The target is an SMP-30/Gluconolactonase/LRE-like region domain-containing protein from Exiguobacterium.

Target sequence: MELHVETLFKMDGFSIIDADLSGDEVIVLVNQDDPVVNWNERTLRLPFHLSSPFIRLLDSETFLVVDVTHEGTPGNAWVIDGRGSILHSFHAGNAIGAVAVNDTGIWIGYADEGVFGEGISTEALVCFSRTGEVLQRYQSDFVRPPTIVDCELLKANQTGVWLCPSIWYDLIHVDSTGRLNKYKTPKLLHDSSALTVRGQVGYFVKDGLLYRWPFGKRERPHIVAKVSGNARGLAEDGRFHFIQIGDYEVSGVQLVNE

Starting nanobody (VHH) binder, numbered sequentially along the chain: QVQLVESGGGLVQAGGSLRLSCAASGSSISRYLMGWYRQAPGKQRELVAVISGLGKTAYADSVEGRSTISSDNAKNTVYLQLSSLKPEDTAVYYCNAATSKGGPGSIQIDYWGQGTQVTVSS

Structure prediction before any mutation:
């Protein structure tokens, strides 16, 4: 198994805040005095201040910006079209640690400061509609869900939502029917910085190493490649397993069986 | 950085109780999600309990009802009270301080103590 890396976006002079990749489509949020979005060969200037924002593709025509918190504004999540028009805005809670999107909705996972704080962030994981309606809450809407103290490692795809709390170390799957399954992660994978799932196989990034682990079996994880610690796992909707986000460059990361 | 020192471990008979202490220095425990983990020989480390700076607690399912975590901010110390002890509670118990504020690329930061041995005999 071999790691192939492809540069998808480069720029000079301004740092990249966050990016997303869906299929072969890339969107990039840049810190250029005001926040600037590069998408589909267009540059869109956002009319608001952001402190630590996430950006995610929603479909071929819209994207999402979510800020971890901001005082003095009516919301911290915005659905925006390709012309820069704000279609919807809503409150997504404070201390946001992860943002993932699938056909069910916008999934937001919270850092421990939010989970043990106040408001909606105490749910640890919330699914919102594109208009900001709460569709699902982890603590409230499941019968005796596995206890978690954060949700900062989160992956959404067509089969559901995968989370791996850095403190609790369980790999938890919420499937498309709302059923929860959990798998005890080996110690070697604890405190991983990135996750993606392909079938019954988890791919974890920890300390610059990419691990492959067939979960639900008595198999140990093994190292399959070296990878940057700034990687984030991608859905199984294209050839890339991870996105790498540098200060001036965005790359797709593909595992190739050889 | 915070430094953590556990104490209060030892040999105890089954059915007994034990109070573990985690003394912190270098930073206030109120800035962290403080926790107790344990690791039995040949097993993975498992979470026992956590307490936040706001006093909110959570317990692993395996110990709910038999353990109590508490904090004393004035002494910068976290406690774990274990009761109705069984031989399977024999483990090294570790104190942990963790924090994350969220954001893209945010990192969970963990600080660990050296551990204290608890041995439960019949």
């Amino acid at each position: 198994m071999e790691l192939h890396v492809e540069t998808l976006f480069k720029m000079d002079g301004f740092s990249i805040i966050d990016a997303d990749l869906s299929g072969d489509e890339v969107i990039v949020l840049v810190n250029q005095d005001d926040p600037v979005v590069n998408w589909n060969e267009r540059t869109l200037r956002l009319p608001f201040h952001l402190s630590s924002p996430f950006i995610r593709l929603l479909d071929s025509e819209t994207f999402l910006v979510v800020d971890v918190t901001h005082e003095g504004t009516p919301g911290n999540a915005w659905v925006i079209d390709g012309r820069g028009s704000i279609l919807h805005s809503f409150h997504a809670g404070n201390a946001i640690g992860a943002v993932a999107v699938n056909d069910t909705g916008i999934w937001i996972g919270y850092a421990d400061e939010g989970v043990f704080g106040e408001g909606i962030s105490t749910e640890a994981l919330v699914c919102f509609s594109r208009t900001g309606e709460v569709l699902q809450r982890y603590q409230s809407d499941f019968v005796r869900p596995p206890t978690i103290v954060d949700c900062e490692l989160l992956k959404a795809n067509q089969t559901g939502v995968w989370l791996c709390p850095s403190i609790w170390y369980d790999l938890i799957h919420v499937d498309s029917t709302g059923r929860l399954n959990k798998y005890k992660t080996p110690k070697l994978l604890h405190d991983s910085s990135a996750l993606t799932v392909r079938g019954q196989v988890g791919y974890f990034v920890k300390d610059g190493l990419l691990y492959r682990w067939p979960f639900g079996k008595r198999e140990r994880p093994h190292i399959v490649a070296k990878v940057s610690g700034n990687a984030r796992g991608l859905a199984e909707d294209g050839r890339f397993h991870f996105i790498q986000i540098g200060d001036y460059e965005v790359s797709g990361v593909q595992l190739v069986n050889e | 950085q915070v430094q953590l020192v556990e104490s209060g471990g030892g040999l105890v008979q089954a059915g007994g109780s034990l109070r573990l202490s985690c003394a912190a220095s270098g930073s206030s425990i109120s800035r962290y999600l403080m926790g107790w983990y344990r690791q039995a020989p040949g097993k993975q480390r498992e979470l026992v309990a956590v307490i936040s700076g706001l006093g909110k607690t959570a317990y692993a399912d395996s110990v709910e009802g038999r353990s109590t975590i508490s904090s004393d901010n004035a002494k910068n110390t976290v406690y774990l009270q274990l009761s109705s002890l069984k031989p399977e509670d024999t483990a090294v118990y570790y104190c942990n301080a963790a924090t994350s504020k969220g954001g893209p690329g945010s990192i969970q930061i963990d600080y660990w103590g050296q551990g204290t041995q608890v041995t439960v005999s019949s």

All structures and outcomes here are computed predictions, not measurements.

The first mutant changes the binder's K to R at position 56 in CDR2, and K to R at position 101 and G to K at position 102 in CDR3. K56 lies against the target's F116 and hydrogen-bonds to its G117 backbone, K101 forms a salt bridge with target E113, and G102 makes only glancing contacts. The predicted effect is positive, and this mutant becomes the reference, the best design so far and the basis for further mutations. In a shifted pose, R56 touches target F116 and T122, and K102 rests on target E113. R101 pairs with target E152 while its backbone hydrogen-bonds to D112 and E113. Added positive charge plausibly suits this acidic patch, but no single mutation can take the credit.

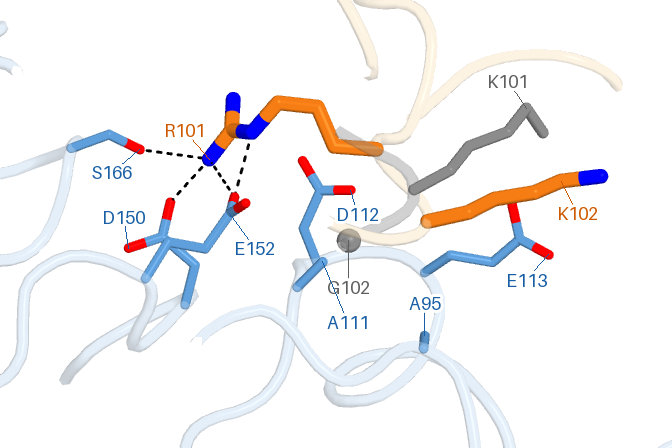
K to R at position 101 and G to K at position 102, with old side chains gray, new ones orange, and target residues including D112, E113 and E152 blue. The close-ups each come from a single predicted structure, whose polar contacts are dashed; some don't hold up in repeat predictions, and the text doesn't count them.

Next come S to G at position 52, R to I at position 56 and P to Y at position 104. On the target, S52 grazes F116, R56 contacts F116 and T122, and P104 sits against F54 and V68. The predicted effect is strongly negative. No reliable pose emerges, so contacts cannot explain it, though adding glycine and removing proline could loosen the loops.

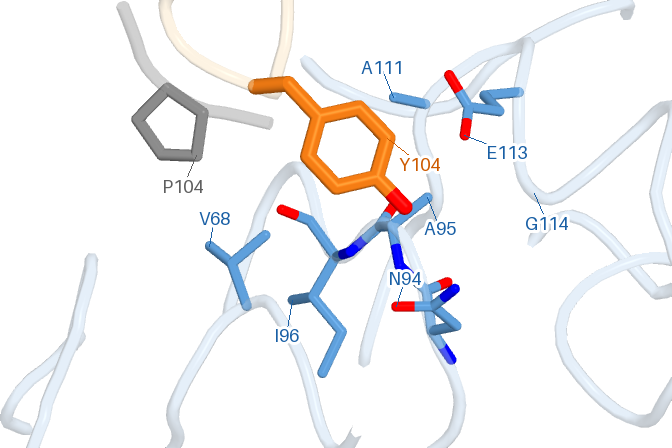
P to Y at position 104, overlaid on the reference pose near target V68, A95 and I96.

The binder's S100 touches and hydrogen-bonds to target E113. Changing S to N at position 100 has a negative predicted effect. Asparagine keeps the contact but loses the hydrogen bond, and its larger amide may fit poorly here.

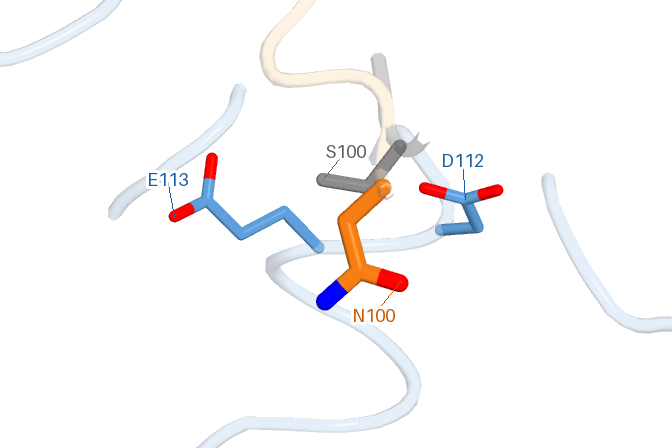
S to N at position 100, beside target D112 and E113.

Another mutant combines Y to I at position 59, P to S at position 104 and Q to H at position 108. P104 rests on target F54 and V68, whereas Y59 only brushes target T147 and W168, and Q108 target D112. Here the predicted effect is negative, and the binder's placement is uncertain. Losing proline's rigid, nonpolar ring is one possible cause, but it is not isolated.

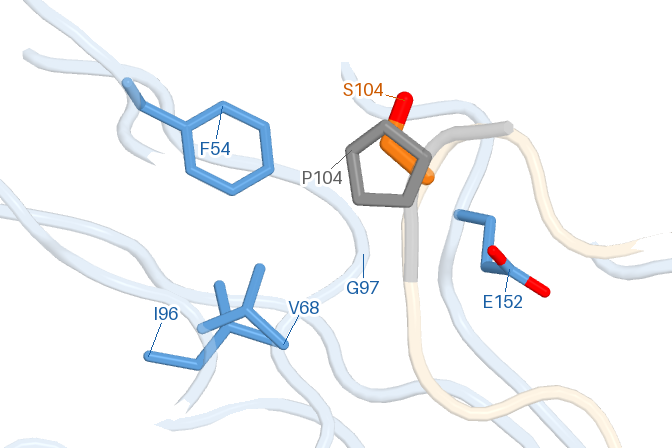
P to S at position 104, with target F54, V68 and G97.

Now take R to K at position 101 with I to P at position 107. R101 engages target D112, E113 and E152, while I107 has no consistent partner. The pair is negative in the prediction. Lysine keeps the backbone hydrogen bonds and the E152 salt bridge, and P107 also lacks a steady partner, so the contacts offer no clear explanation.

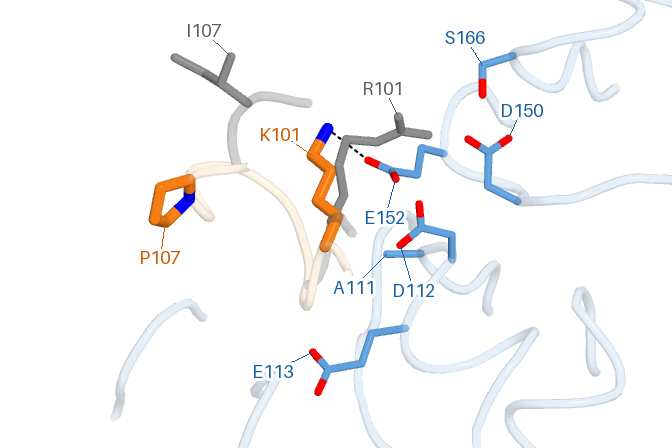
R to K at position 101 and I to P at position 107, with target D112, E113 and E152.

Mutating S to G at position 100 removes the side chain that hydrogen-bonds to target E113. The predicted effect is positive, and G100 enters the reference. Glycine itself hardly meets the target, but the neighbouring R101 gains side-chain contact and a salt bridge with target D112. A smaller, more flexible residue may help the loop settle against the acidic patch, which would also fit the result with asparagine.

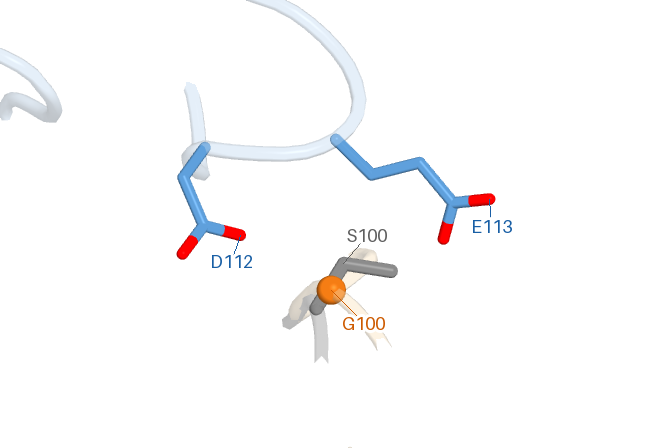
S to G at position 100, beside target D112 and E113.

The following mutation is R to E at position 56, where arginine lies along target F116 and T122 and hydrogen-bonds to the G117 backbone. A large negative effect is predicted, with no dependable pose. Glutamate is shorter and cannot donate that hydrogen bond, and its charge is probably unwelcome near an acidic surface.

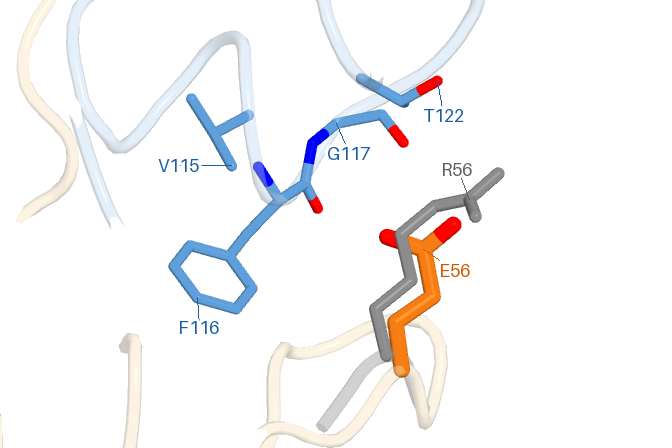
R to E at position 56, overlaid on the reference pose near target F116, G117 and T122.

The binder's K102 leans on target E113. For K to R at position 102, the predicted effect is strongly negative. The complex cannot be modelled with confidence, leaving the cause open. Since the charge is preserved, the broader guanidinium group may be the difficulty.

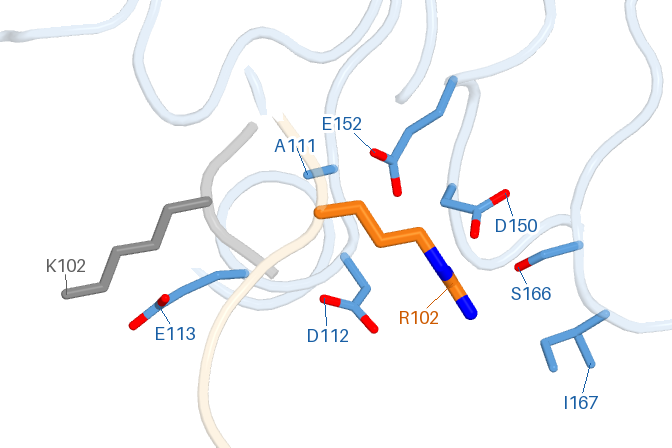
K to R at position 102, overlaid on the reference pose near target D112, E113 and E152.

Within CDR2, one mutant joins V to I at position 50, R to I at position 56 and T to V at position 57. The old residues all meet target F116, T57 only faintly, and R56 also reaches target T122 and G117. Together they have a negative predicted effect. Contact with F116 survives, but I56 loses T122 and the G117 hydrogen bond. Elsewhere, binder R101 loses its salt bridges to target D112 and D150, and binder D61 approaches the like-charged target D170. Removing R56 is a plausible cause, though the mutations are not separated.

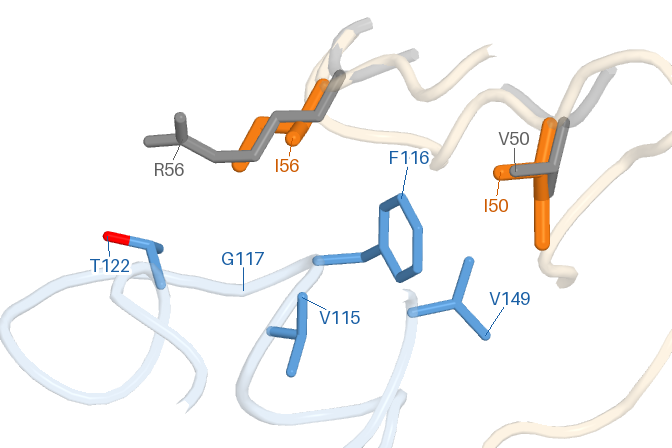
R to I at position 56 and V to I at position 50, with target F116, G117 and T122.

In CDR3, R to N at position 101 is paired with P to Y at position 104. R101 has salt bridges to target D112, D150 and E152 and a hydrogen bond to S166, while P104 now lies on target F54 and G97. The prediction is strongly negative. N101 keeps the backbone hydrogen bonds, touches target A111 and hydrogen-bonds to E152. Y104 still meets target F54 and adds hydrogen bonds to I96 and N230. These gains apparently cannot offset the loss of charge, of proline's rigidity, or of both.

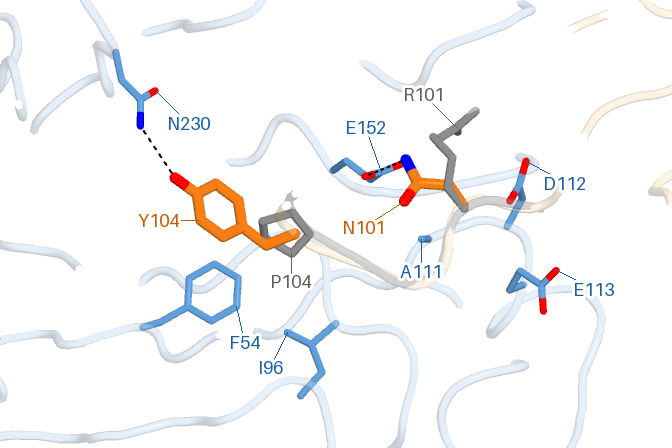
R to N at position 101 and P to Y at position 104, with target F54, D112, E152 and N230.

In CDR1, L33 nestles against target D112 and F116. Changing L to Q at position 33 gives a large negative predicted effect. There is no trustworthy pose to inspect, but a polar amide is likely a poor substitute for leucine beside an aromatic ring.

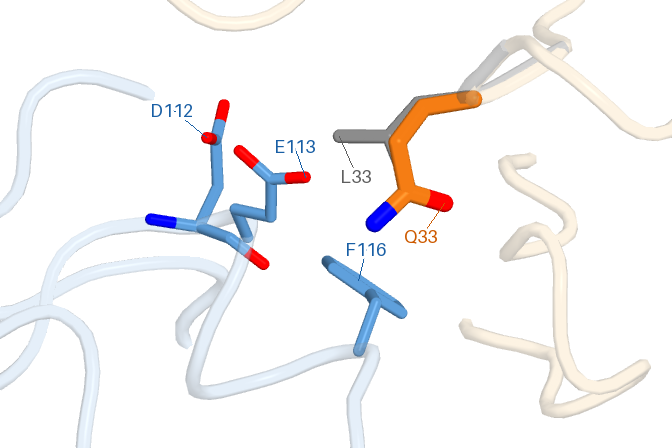
L to Q at position 33, overlaid on the reference pose near target D112, E113 and F116.

Consider R to K at position 101 with K to I at position 102. R101 pairs with target D112, D150 and E152, and K102 touches target E113. The predicted effect is strongly negative, and the binding mode is unresolved. Isoleucine removes a positive charge near the acidic patch, which may add to any cost of replacing arginine.

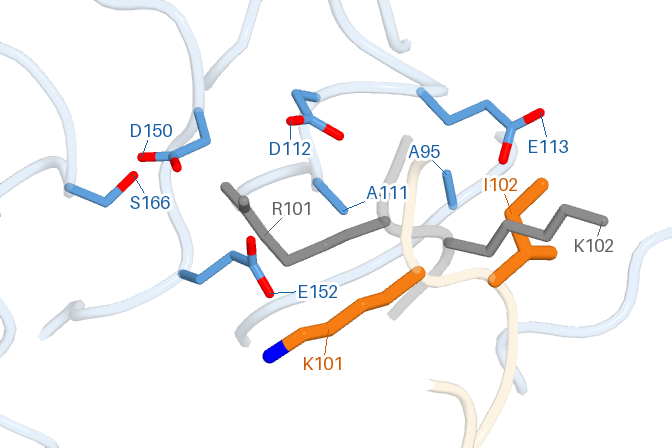
R to K at position 101 and K to I at position 102, overlaid on the reference pose near target D112, E113 and E152.

Made alone, R to K at position 101 alters the same arginine and leaves K102 in place. Its predicted effect is negative, though less so than with I102 alongside. Lysine retains the backbone hydrogen bonds and the salt bridge to target E152, but loses the close fit against E152 and the side-chain links to D112, D150 and S166. Arginine's flat, branched tip seems to offer more here than charge alone.

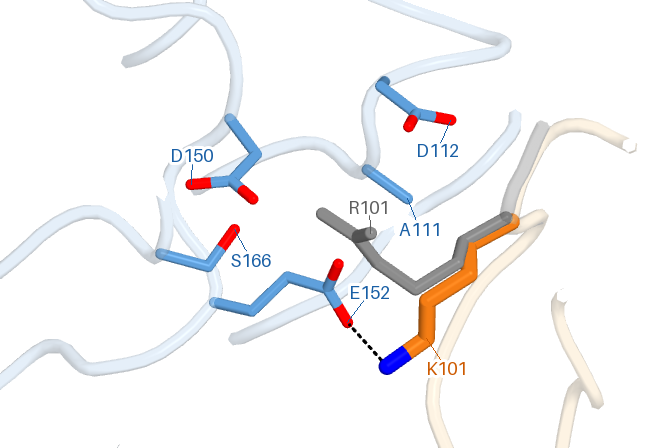
R to K at position 101, with target D112, D150, E152 and S166.

Another pairing is V to I at position 50 and T to F at position 57. V50 contacts target F116, which T57 only skims. The effect is predicted to be positive, so both mutations join the reference. I50 still contacts F116 and F57 still only skims it, while binder R101 loses its salt bridges to target D112 and D150, suggesting that these are dispensable. Isoleucine might fill the space beside F116 better, but the contacts do not explain the gain or assign it to either mutation.

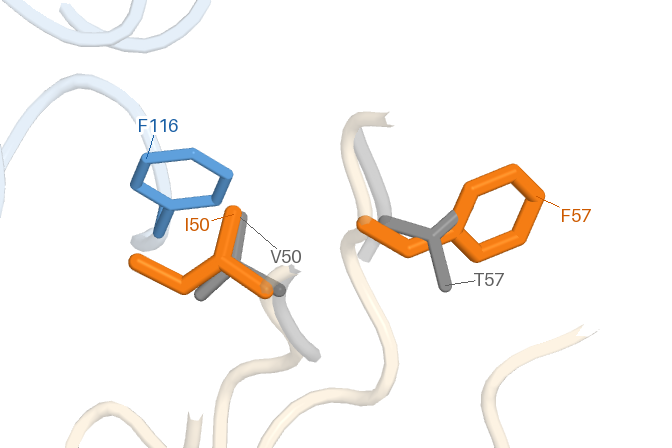
V to I at position 50 and T to F at position 57, with target F116.

The binder's L54 touches target G117. With L to H at position 54, the predicted effect is positive, and H54 is carried into the reference. Histidine keeps that contact and also reaches target E118. Its polar ring probably suits a neighbouring glutamate better than leucine does.

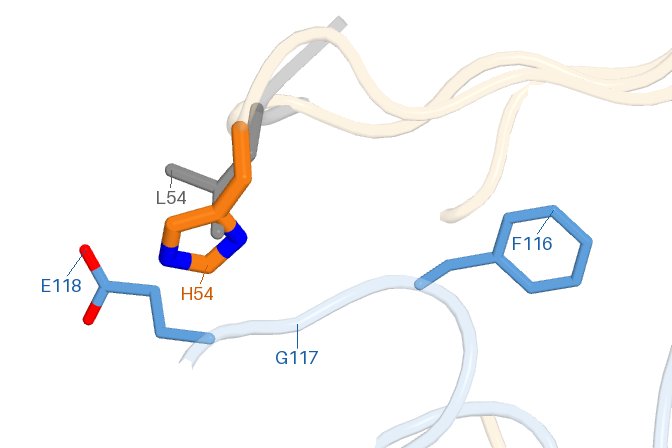
L to H at position 54, with target F116, G117 and E118.

A further mutant makes L to I at position 33 and S to T at position 52. L33 contacts target D112 and F116, while S52 touches F116 and hydrogen-bonds to its backbone. The predicted effect is strongly negative. T52 preserves serine's interactions, but I33 no longer reaches F116. Binder D61 also loses a salt bridge to target K182, and R101 its close fit against target E152. Leucine's shape may matter as well as its hydrophobicity, although T52 could share the blame.

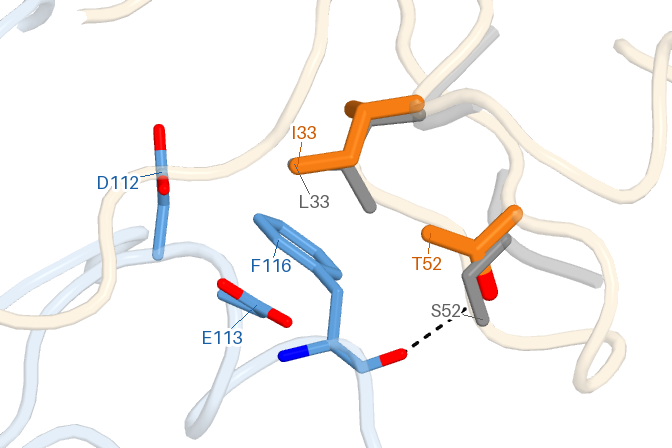
L to I at position 33 and S to T at position 52, with target D112, E113 and F116.

The best design overall is the reference carrying I50, H54, R56, F57, G100, R101 and K102. Relative to the start, the combined predicted effect is strongly positive, and the interface is modelled with confidence.

Final sequence: QVQLVESGGGLVQAGGSLRLSCAASGSSISRYLMGWYRQAPGKQRELVAIISGHGRFAYADSVEGRSTISSDNAKNTVYLQLSSLKPEDTAVYYCNAATGRKGPGSIQIDYWGQGTQVTVSS

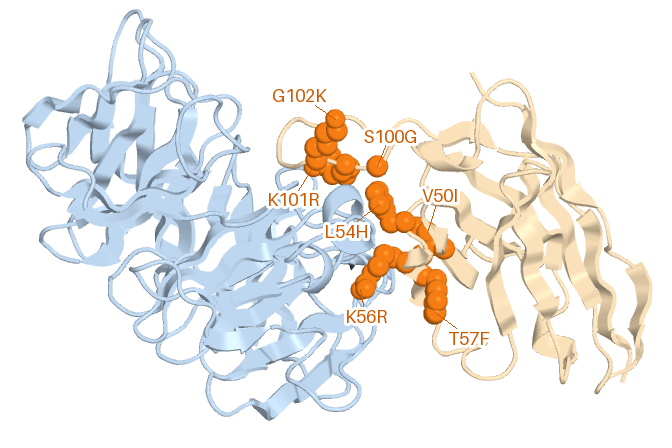
The whole final complex, with the target pale blue, the binder pale orange and side chains that differ from the start as orange spheres.

The predictions favor a binder that surrounds target F116 with nonpolar L33, I50 and A58, a small hydrogen-bonding S52 and a long, positive R56, with H54 reaching toward target E118. F57 is favored together with I50, though its own role is unknown. Against the target's acidic D112, E113 and E152, they favor glycine at binder position 100, arginine at 101 and lysine at 102. Binder P104 covers target F54 and G97, and every mutant replacing it fares worse, always alongside other mutations. The framework adds untested contacts: L47 with target I167 and W168, A60 with W168, Q44 with K187, and D61 with K182.

The predictions disfavor replacing leucine at binder position 33, placing an acid at 56 or enlarging the side chain at 100. They also disfavor treating lysine and arginine as interchangeable at 101 and 102, where shape appears to matter along with charge.